User: The target is a PAS domain-containing protein from Pelotomaculum, possibly just one domain of it: MDRAVLISILESITHPIVFVDNQHIIRYVNKAAKEKYGKKGHLNLVGTSILQYHNDRSRKIILDTYEMLENSGEDEKLLVIKSAGQKILMRAVRDASGKLIGYYERFEP
The starting binder is a nanobody: QVQLQESGGGLVQPGGSLRLSCAASGSIISLYSFGWYRQPPGKQREWVATINTGGITGYADSVKGRFAISRDNAKNTVYLQMNDLKPEDTAVYYCNAANLFSSSWGQGTQVTVSS

Structure prediction before any mutation:
Amino acid sequence: MDRAVLISILESITHPIVFVDNQHIIRYVNKAAKEKYGKKGHLNLVGTSILQYHNDRSRKIILDTYEMLENSGEDEKLLVIKSAGQKILMRAVRDASGKLIGYYERFEP
Amino acid sequence: QVQLQESGGGLVQPGGSLRLSCAASGSIISLYSFGWYRQPPGKQREWVATINTGGITGYADSVKGRFAISRDNAKNTVYLQMNDLKPEDTAVYYCNAANLFSSSWGQGTQVTVSS
Repeated sequence: MDRAVLISILESITHPIVFVDNQHIIRYVNKAAKEKYGKKGHLNLVGTSILQYHNDRSRKIILDTYEMLENSGEDEKLLVIKSAGQKILMRAVRDASGKLIGYYERFEP
Repeated sequence: QVQLQESGGGLVQPGGSLRLSCAASGSIISLYSFGWYRQPPGKQREWVATINTGGITGYADSVKGRFAISRDNAKNTVYLQMNDLKPEDTAVYYCNAANLFSSSWGQGTQVTVSS
């Protein structure tokens, strides 16, 4: 499958997608994510650390959750429940051998 | 594809300064985001600083205000200026270059802060 086609599919998804690598660096943002975070003044996200956008408490949660995914082999873990009840989960991205290559946030209403 | 070589490490007294360099070859660094990471003795590698292709920087809390990352695309080199060094900054420092499809690491340079 052509990499350009795969990226086009991700761009068409209406949920914000922010893919983060094992060094906690944002590597890809789709159109929905650019629109969402651009309205909040967050431009040029690719190549920046996800950690720089969080306070000490949130950074600890992100790092602890990532370590649990890496150690357990599970596909996702709860990060936070927002005040309106929305769940934000850390979703593991793994290669064909099961090796963790990064993660993104998944939302449950 | 991109090859990285760190330099500038050494032994320094507390309160001192060092400037680390990360020389890149085999590709144009303007296409990559760069980071500095460090591994303290007996600990896991930890993030120190990043600079993306647009020049946006970020720092770990432990180094904010003391360390500065910069890039010189014409010299194909990334720097980490380290000021007011503390014993807890003692580590092997690694440079990383990455984009969506690839990630490359240097071999590291030792920084030791000791009186």
Where do they meet?

Model: Numbering each chain sequentially, the nanobody's CDR1 and CDR2 lie against the target loop from Asn44 to Gly47 and Thr48, while CDR3 reaches the target's Arg3, Phe19 and Arg27. The framework joins in, with Trp47 against target Ser49, Leu51 and Gln52, and Asp61 forming a salt bridge with target Arg59. All structures and outcomes here are computed predictions, not measurements.

User: What does F101P do in the first round? The binder's Phe101, in CDR3, packs against target Arg3.

Model: The modelled interaction gets much weaker, and no reliable binding pose emerges. Proline removes the aromatic surface and constrains the backbone, and either could unsettle the loop.

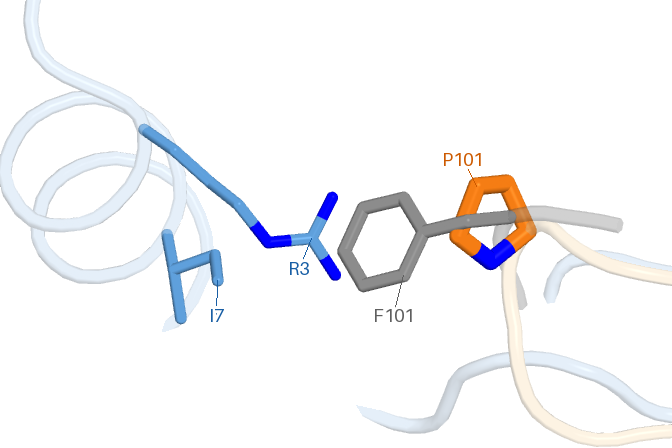
F101P near target Arg3 and Ile7, with the old side chain gray, the new one orange and target residues blue. These views use one predicted model apiece and draw its polar contacts as dashes; the text follows the consensus of the predictions, so the two can differ.

User: What about A98S with S103N? In CDR3, Ala98 grazes target Arg27 and Ser103 grazes target Gln23.

Model: The pair is expected to reduce affinity sharply, and the nanobody cannot be placed with confidence. Both side chains grow, perhaps crowding the loop, but their effects cannot be separated.

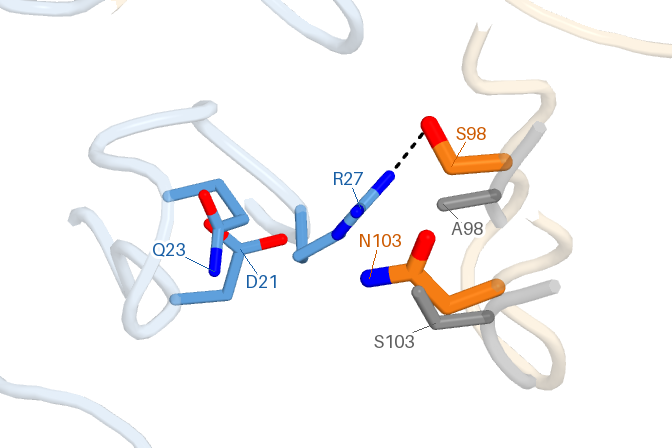
A98S and S103N beside target Asp21, Gln23 and Arg27.

User: And A98D alone, at that same position on the edge of target Arg27?

Model: It is computed to be highly unfavorable, with no dependable pose. Although aspartate could in principle pair with arginine, it is costly to bury, and target Asp21 is nearby. This position may prefer something small and nonpolar.

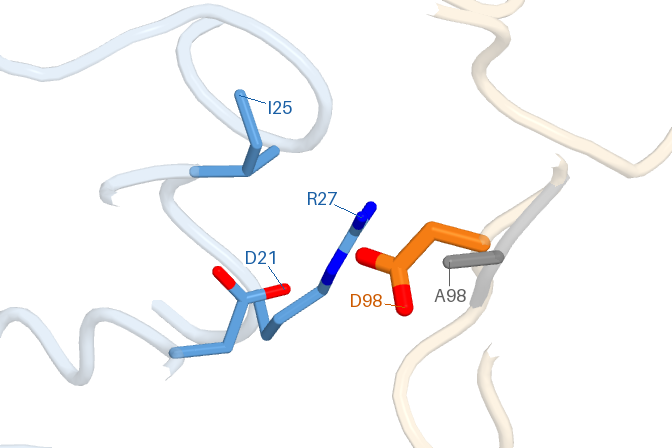
A98D laid onto the parent's pose, with target Asp21, Ile25 and Arg27.

User: Next are T50V and I51V in CDR2. Thr50 lightly touches target Ile25, Gly47, Thr48, Ser49 and Gln52, while Ile51 just reaches Gly47.

Model: Predicted binding falls steeply, leaving the pose uncertain. Valine resembles threonine in shape but lacks its hydroxyl, which may matter among these polar neighbors. Shortening Ile51 could also disturb the nanobody's own packing.

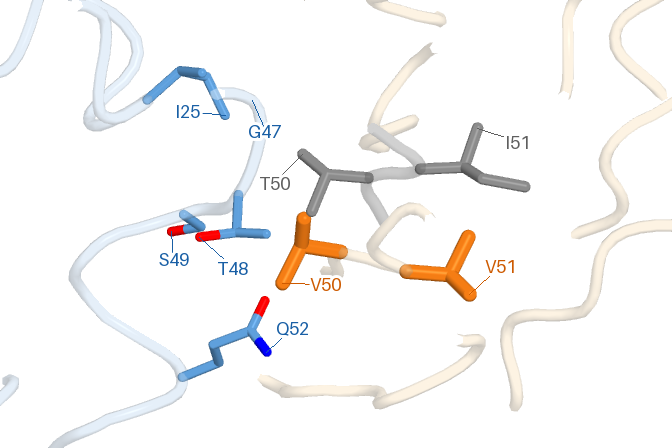
T50V and I51V facing target Ile25, Gly47, Thr48, Ser49 and Gln52.

User: How do I56L and G58M fare? In CDR2, Ile56 rests on target Thr48, and Gly58 skims target Gln52.

Model: Together they make the modelled interaction far weaker, and it settles into no clear arrangement. Methionine may need room that glycine does not, though the reshaped side chain at 56 could also contribute.

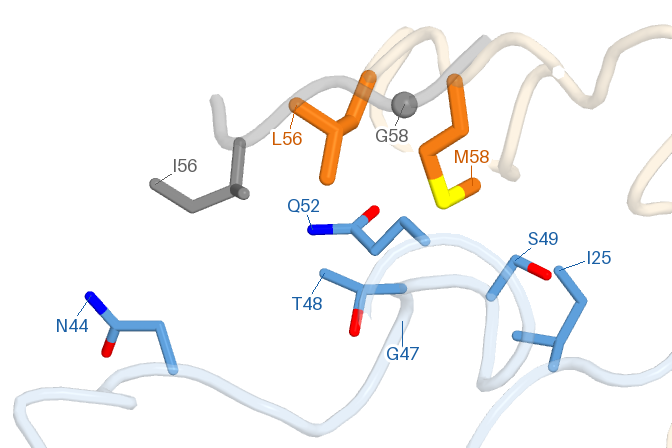
I56L and G58M near target Thr48, Ser49 and Gln52.

User: The binder's Leu100 packs against target Phe19 and Arg27. What happens with L100A?

Model: A large loss of affinity is expected, and the docking becomes unreliable. Alanine is probably too short to reach those residues and offers nothing in exchange.

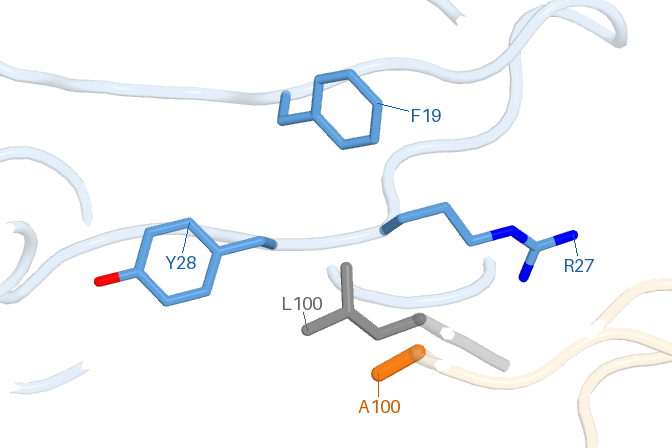
L100A overlaid on the parent's pose, with target Phe19, Arg27 and Tyr28.

User: What about L100Q with S102E? Leu100 has those same partners, and Ser102 makes no consistent target contact.

Model: The modelled interaction gets much stronger, and this becomes the parent sequence. Gln100 only brushes target Ile7, Arg27, Tyr28 and Val46, while Glu102 makes a backbone hydrogen bond to Arg27.

The wider interface shifts too. The binder's Tyr37 moves from target Gln23 to Ile25, Thr50 packs on Thr48, and Ser33 takes over the hydrogen bond to the Val46 backbone from Asn52, which also leaves Gly47. A negative charge near Arg27 may help reseat the nanobody, but neither mutation can take sole credit.

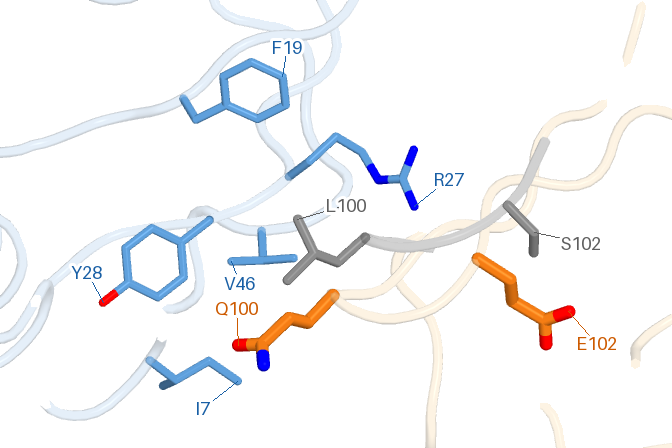
L100Q and S102E with target Ile7, Phe19, Arg27, Tyr28 and Val46.

User: From that parent, what do G54Q and S103E do? Gly54 in CDR2 grazes target Asn44, and Ser103 grazes Asp21, Ile25 and Arg27.

Model: The combination is computed to be very unfavorable, yielding no trustworthy pose. Glutamate might be repelled by target Asp21, or the CDR2 turn might need glycine's flexibility.

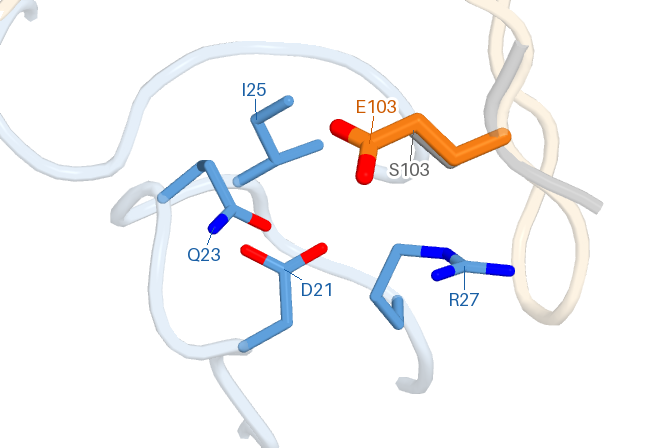
S103E placed on the parent's pose, near target Asp21, Gln23, Ile25 and Arg27.

User: And T53R? Thr53, in CDR2, makes only slight contact with target Asn44.

Model: The modelled interaction gets weaker. Arginine touches Asn44 just as lightly, and the binder's neighboring Asn52 loses its hydrogen bond to the Asn44 backbone. The long side chain may nudge CDR2 out of position.

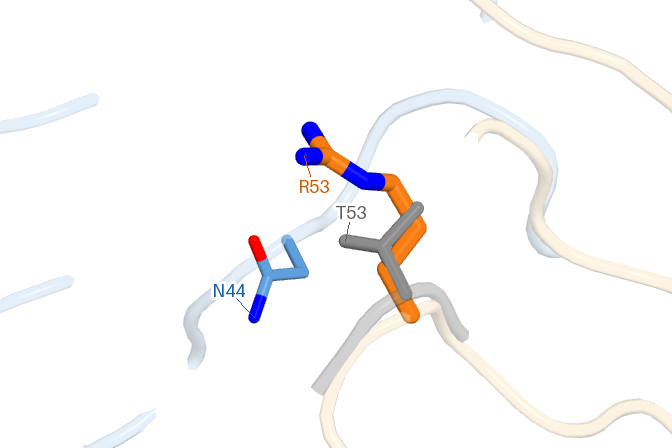
T53R beside target Asn44.

User: What about S33D with F101Y? Ser33 in CDR1 bonds to the target's Val46 backbone and packs on Gly47, while Phe101 here only brushes Arg27.

Model: These are expected to reduce affinity greatly, and no convincing complex forms. Aspartate cannot donate a hydrogen bond to a backbone carbonyl as serine can, which is one possible cause. Tyrosine's added hydroxyl is another.

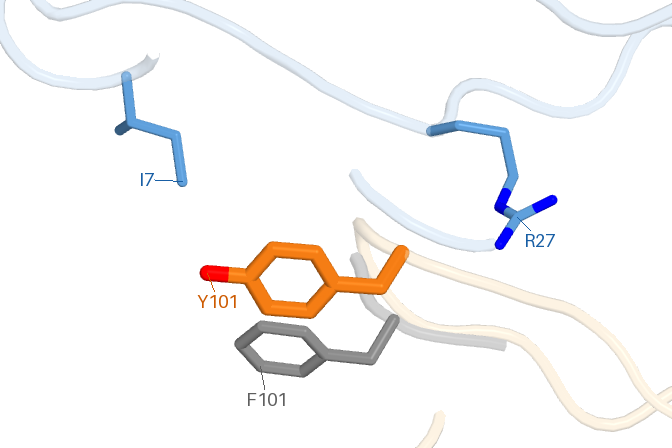
F101Y superimposed on the parent's pose, with target Ile7 and Arg27.

User: In this parent, the binder's Ile56 has no lasting target contact. What does I56T do?

Model: It is expected to enhance affinity, and it joins L100Q and S102E in the parent sequence. Thr56 has no lasting contact either, so contacts do not explain the gain. A smaller, polar residue may simply suit an exposed spot.

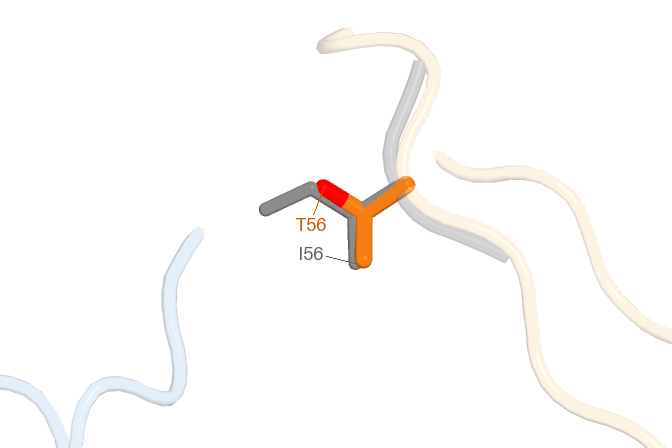
I56T, with no target residue close enough to be drawn.

User: And E102Q? The binder's Glu102 makes the backbone hydrogen bond to target Arg27.

Model: The modelled interaction weakens greatly. Gln102 loses the bond and only skims Arg27. Since glutamine is nearly the same size as glutamate, the negative charge probably matters, perhaps by drawing CDR3 toward the arginine.

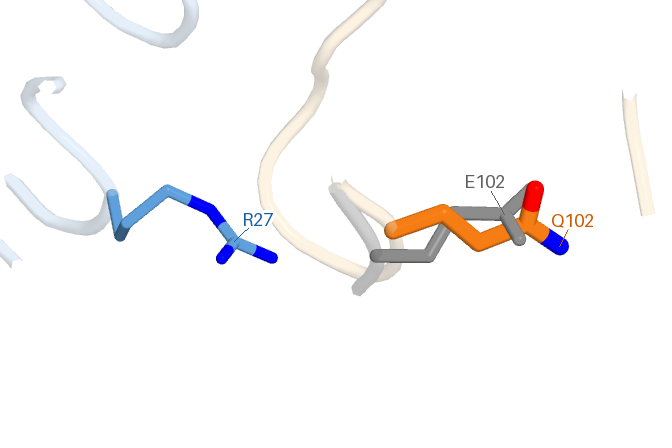
E102Q next to target Arg27.

User: Asn99 in CDR3 also has a backbone hydrogen bond to target Arg27. How does N99Q fare?

Model: Predicted affinity is essentially unchanged, so the parent keeps Asn99. Gln99 retains the bond, as suits a contact made through the backbone. The binder's Glu102 loses its own bond to Arg27, while Gln100 gains packing on target Tyr28 and Phe101 on Ile7, which may compensate.

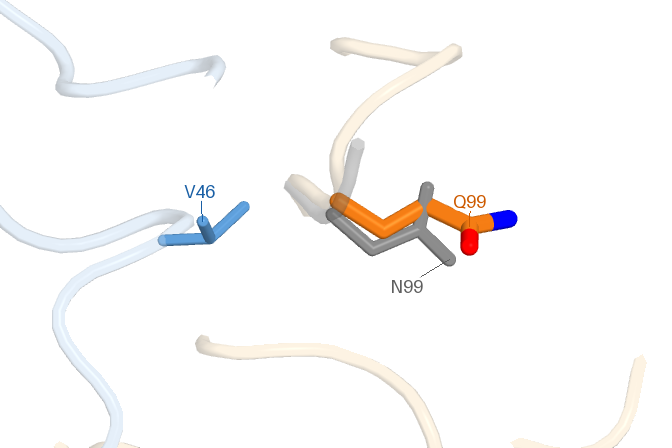
N99Q near target Val46.

User: What of S33N with F101L? Ser33 still holds the target's Val46 backbone and Gly47, and Phe101 in this parent lies against Arg3.

Model: The pair is computed to be strongly unfavorable. Asn33 actually reaches further, bonding to the backbones of target Asn44 and Val46 and packing on Gly47 and Thr48, and the binder's Asn96 gains packing on Ile25. However, Leu101 leaves Arg3 and merely grazes Arg27, and the binder's Asn52 loses its bond to the target's Leu43 backbone. Either loss may outweigh the new contacts.

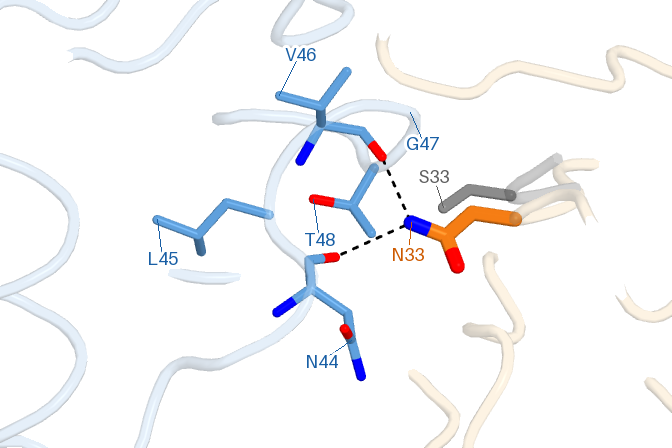
S33N against the target loop from Asn44 to Thr48.

User: How about T50P with G58F? The binder's Thr50 now packs on target Thr48 and hydrogen bonds to Gln52, which Gly58 just touches.

Model: Binding is predicted to drop substantially, with no well-defined pose. Proline removes the hydroxyl and can distort a strand, while phenylalanine adds bulk near Gln52. Either could be responsible.

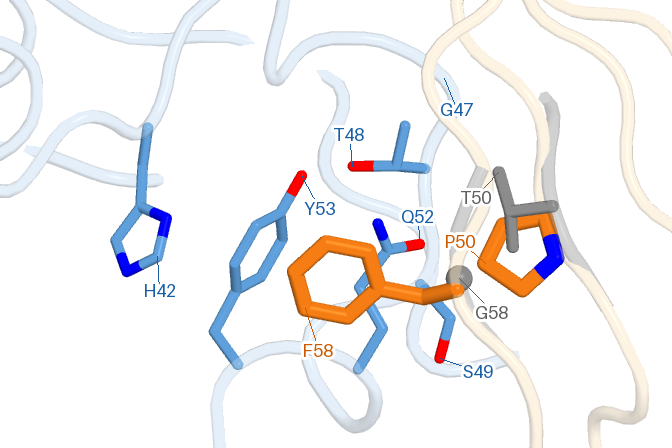
T50P and G58F laid onto the parent's pose, near target Thr48, Ser49, Gln52 and Tyr53.

User: And N52Y with N96D? The binder's Asn52 bonds to the backbones of target Leu43 and Asn44 and packs on Asn44, while Asn96 in CDR3 grazes Ile25 and Gly47.

Model: The modelled interaction becomes far weaker, and its geometry is unresolved. Tyrosine probably cannot reproduce asparagine's close-range bonds, and aspartate puts a charge beside nonpolar Ile25. Their separate effects are unknown.

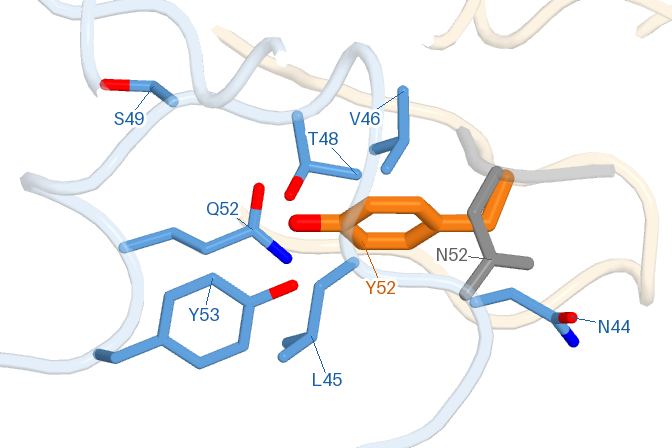
N52Y overlaid on the parent's pose, with target Asn44, Val46, Thr48 and Gln52.

User: Which design comes out best overall?

Model: The one carrying I56T, L100Q and S102E: QVQLQESGGGLVQPGGSLRLSCAASGSIISLYSFGWYRQPPGKQREWVATINTGGTTGYADSVKGRFAISRDNAKNTVYLQMNDLKPEDTAVYYCNAANQFESSWGQGTQVTVSS
Its modelled interaction is much stronger than the starting design's, though the predicted interface is only moderately confident.

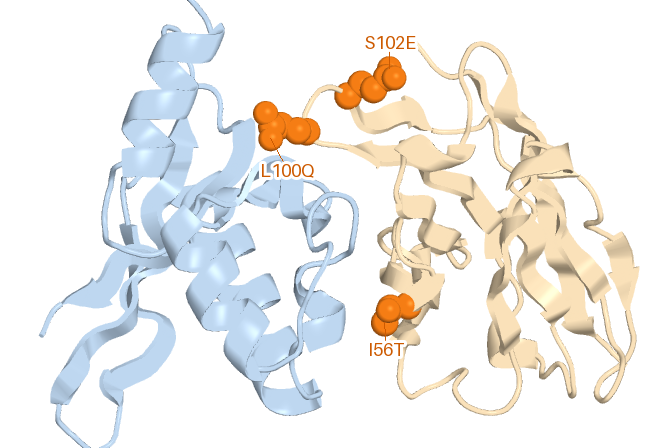
The whole final complex, with the target pale blue, the binder pale orange and side chains that differ from the start as orange spheres.

User: So what does this target want from a binder?

Model: The predictions favor a CDR3 that meets target Arg27 through backbone hydrogen bonds, with negatively charged glutamate at 102 and either asparagine or glutamine at 99. They favor phenylalanine at 101 against target Arg3, and alanine at 98 against Gly47. Glutamine at 100 is supported only alongside Glu102.

Along the target's stretch from Leu43 to Gln52, they favor compact hydrogen-bonding side chains: the binder's Ser33, Thr50 and Asn52, with threonine at 56 just outside the interface. The framework supplies broad aromatic surfaces, with Tyr37 on target Ile25, Trp105 on Gln23 and Ile25, and Trp47 on Ser49, Leu51 and Gln52. Binder Asp61 pairs with target Arg59, despite the like charge of Asp56 nearby. None of these framework positions is varied here.

The predictions argue against proline at 101, aspartate at 98, alanine at 100, arginine at 53 and neutralizing 102. More tentatively, since the evidence comes from paired mutations, they discourage replacing Gly54 or Gly58 with larger residues, enlarging Ser103, or disturbing the polar residues at 33, 50 and 52.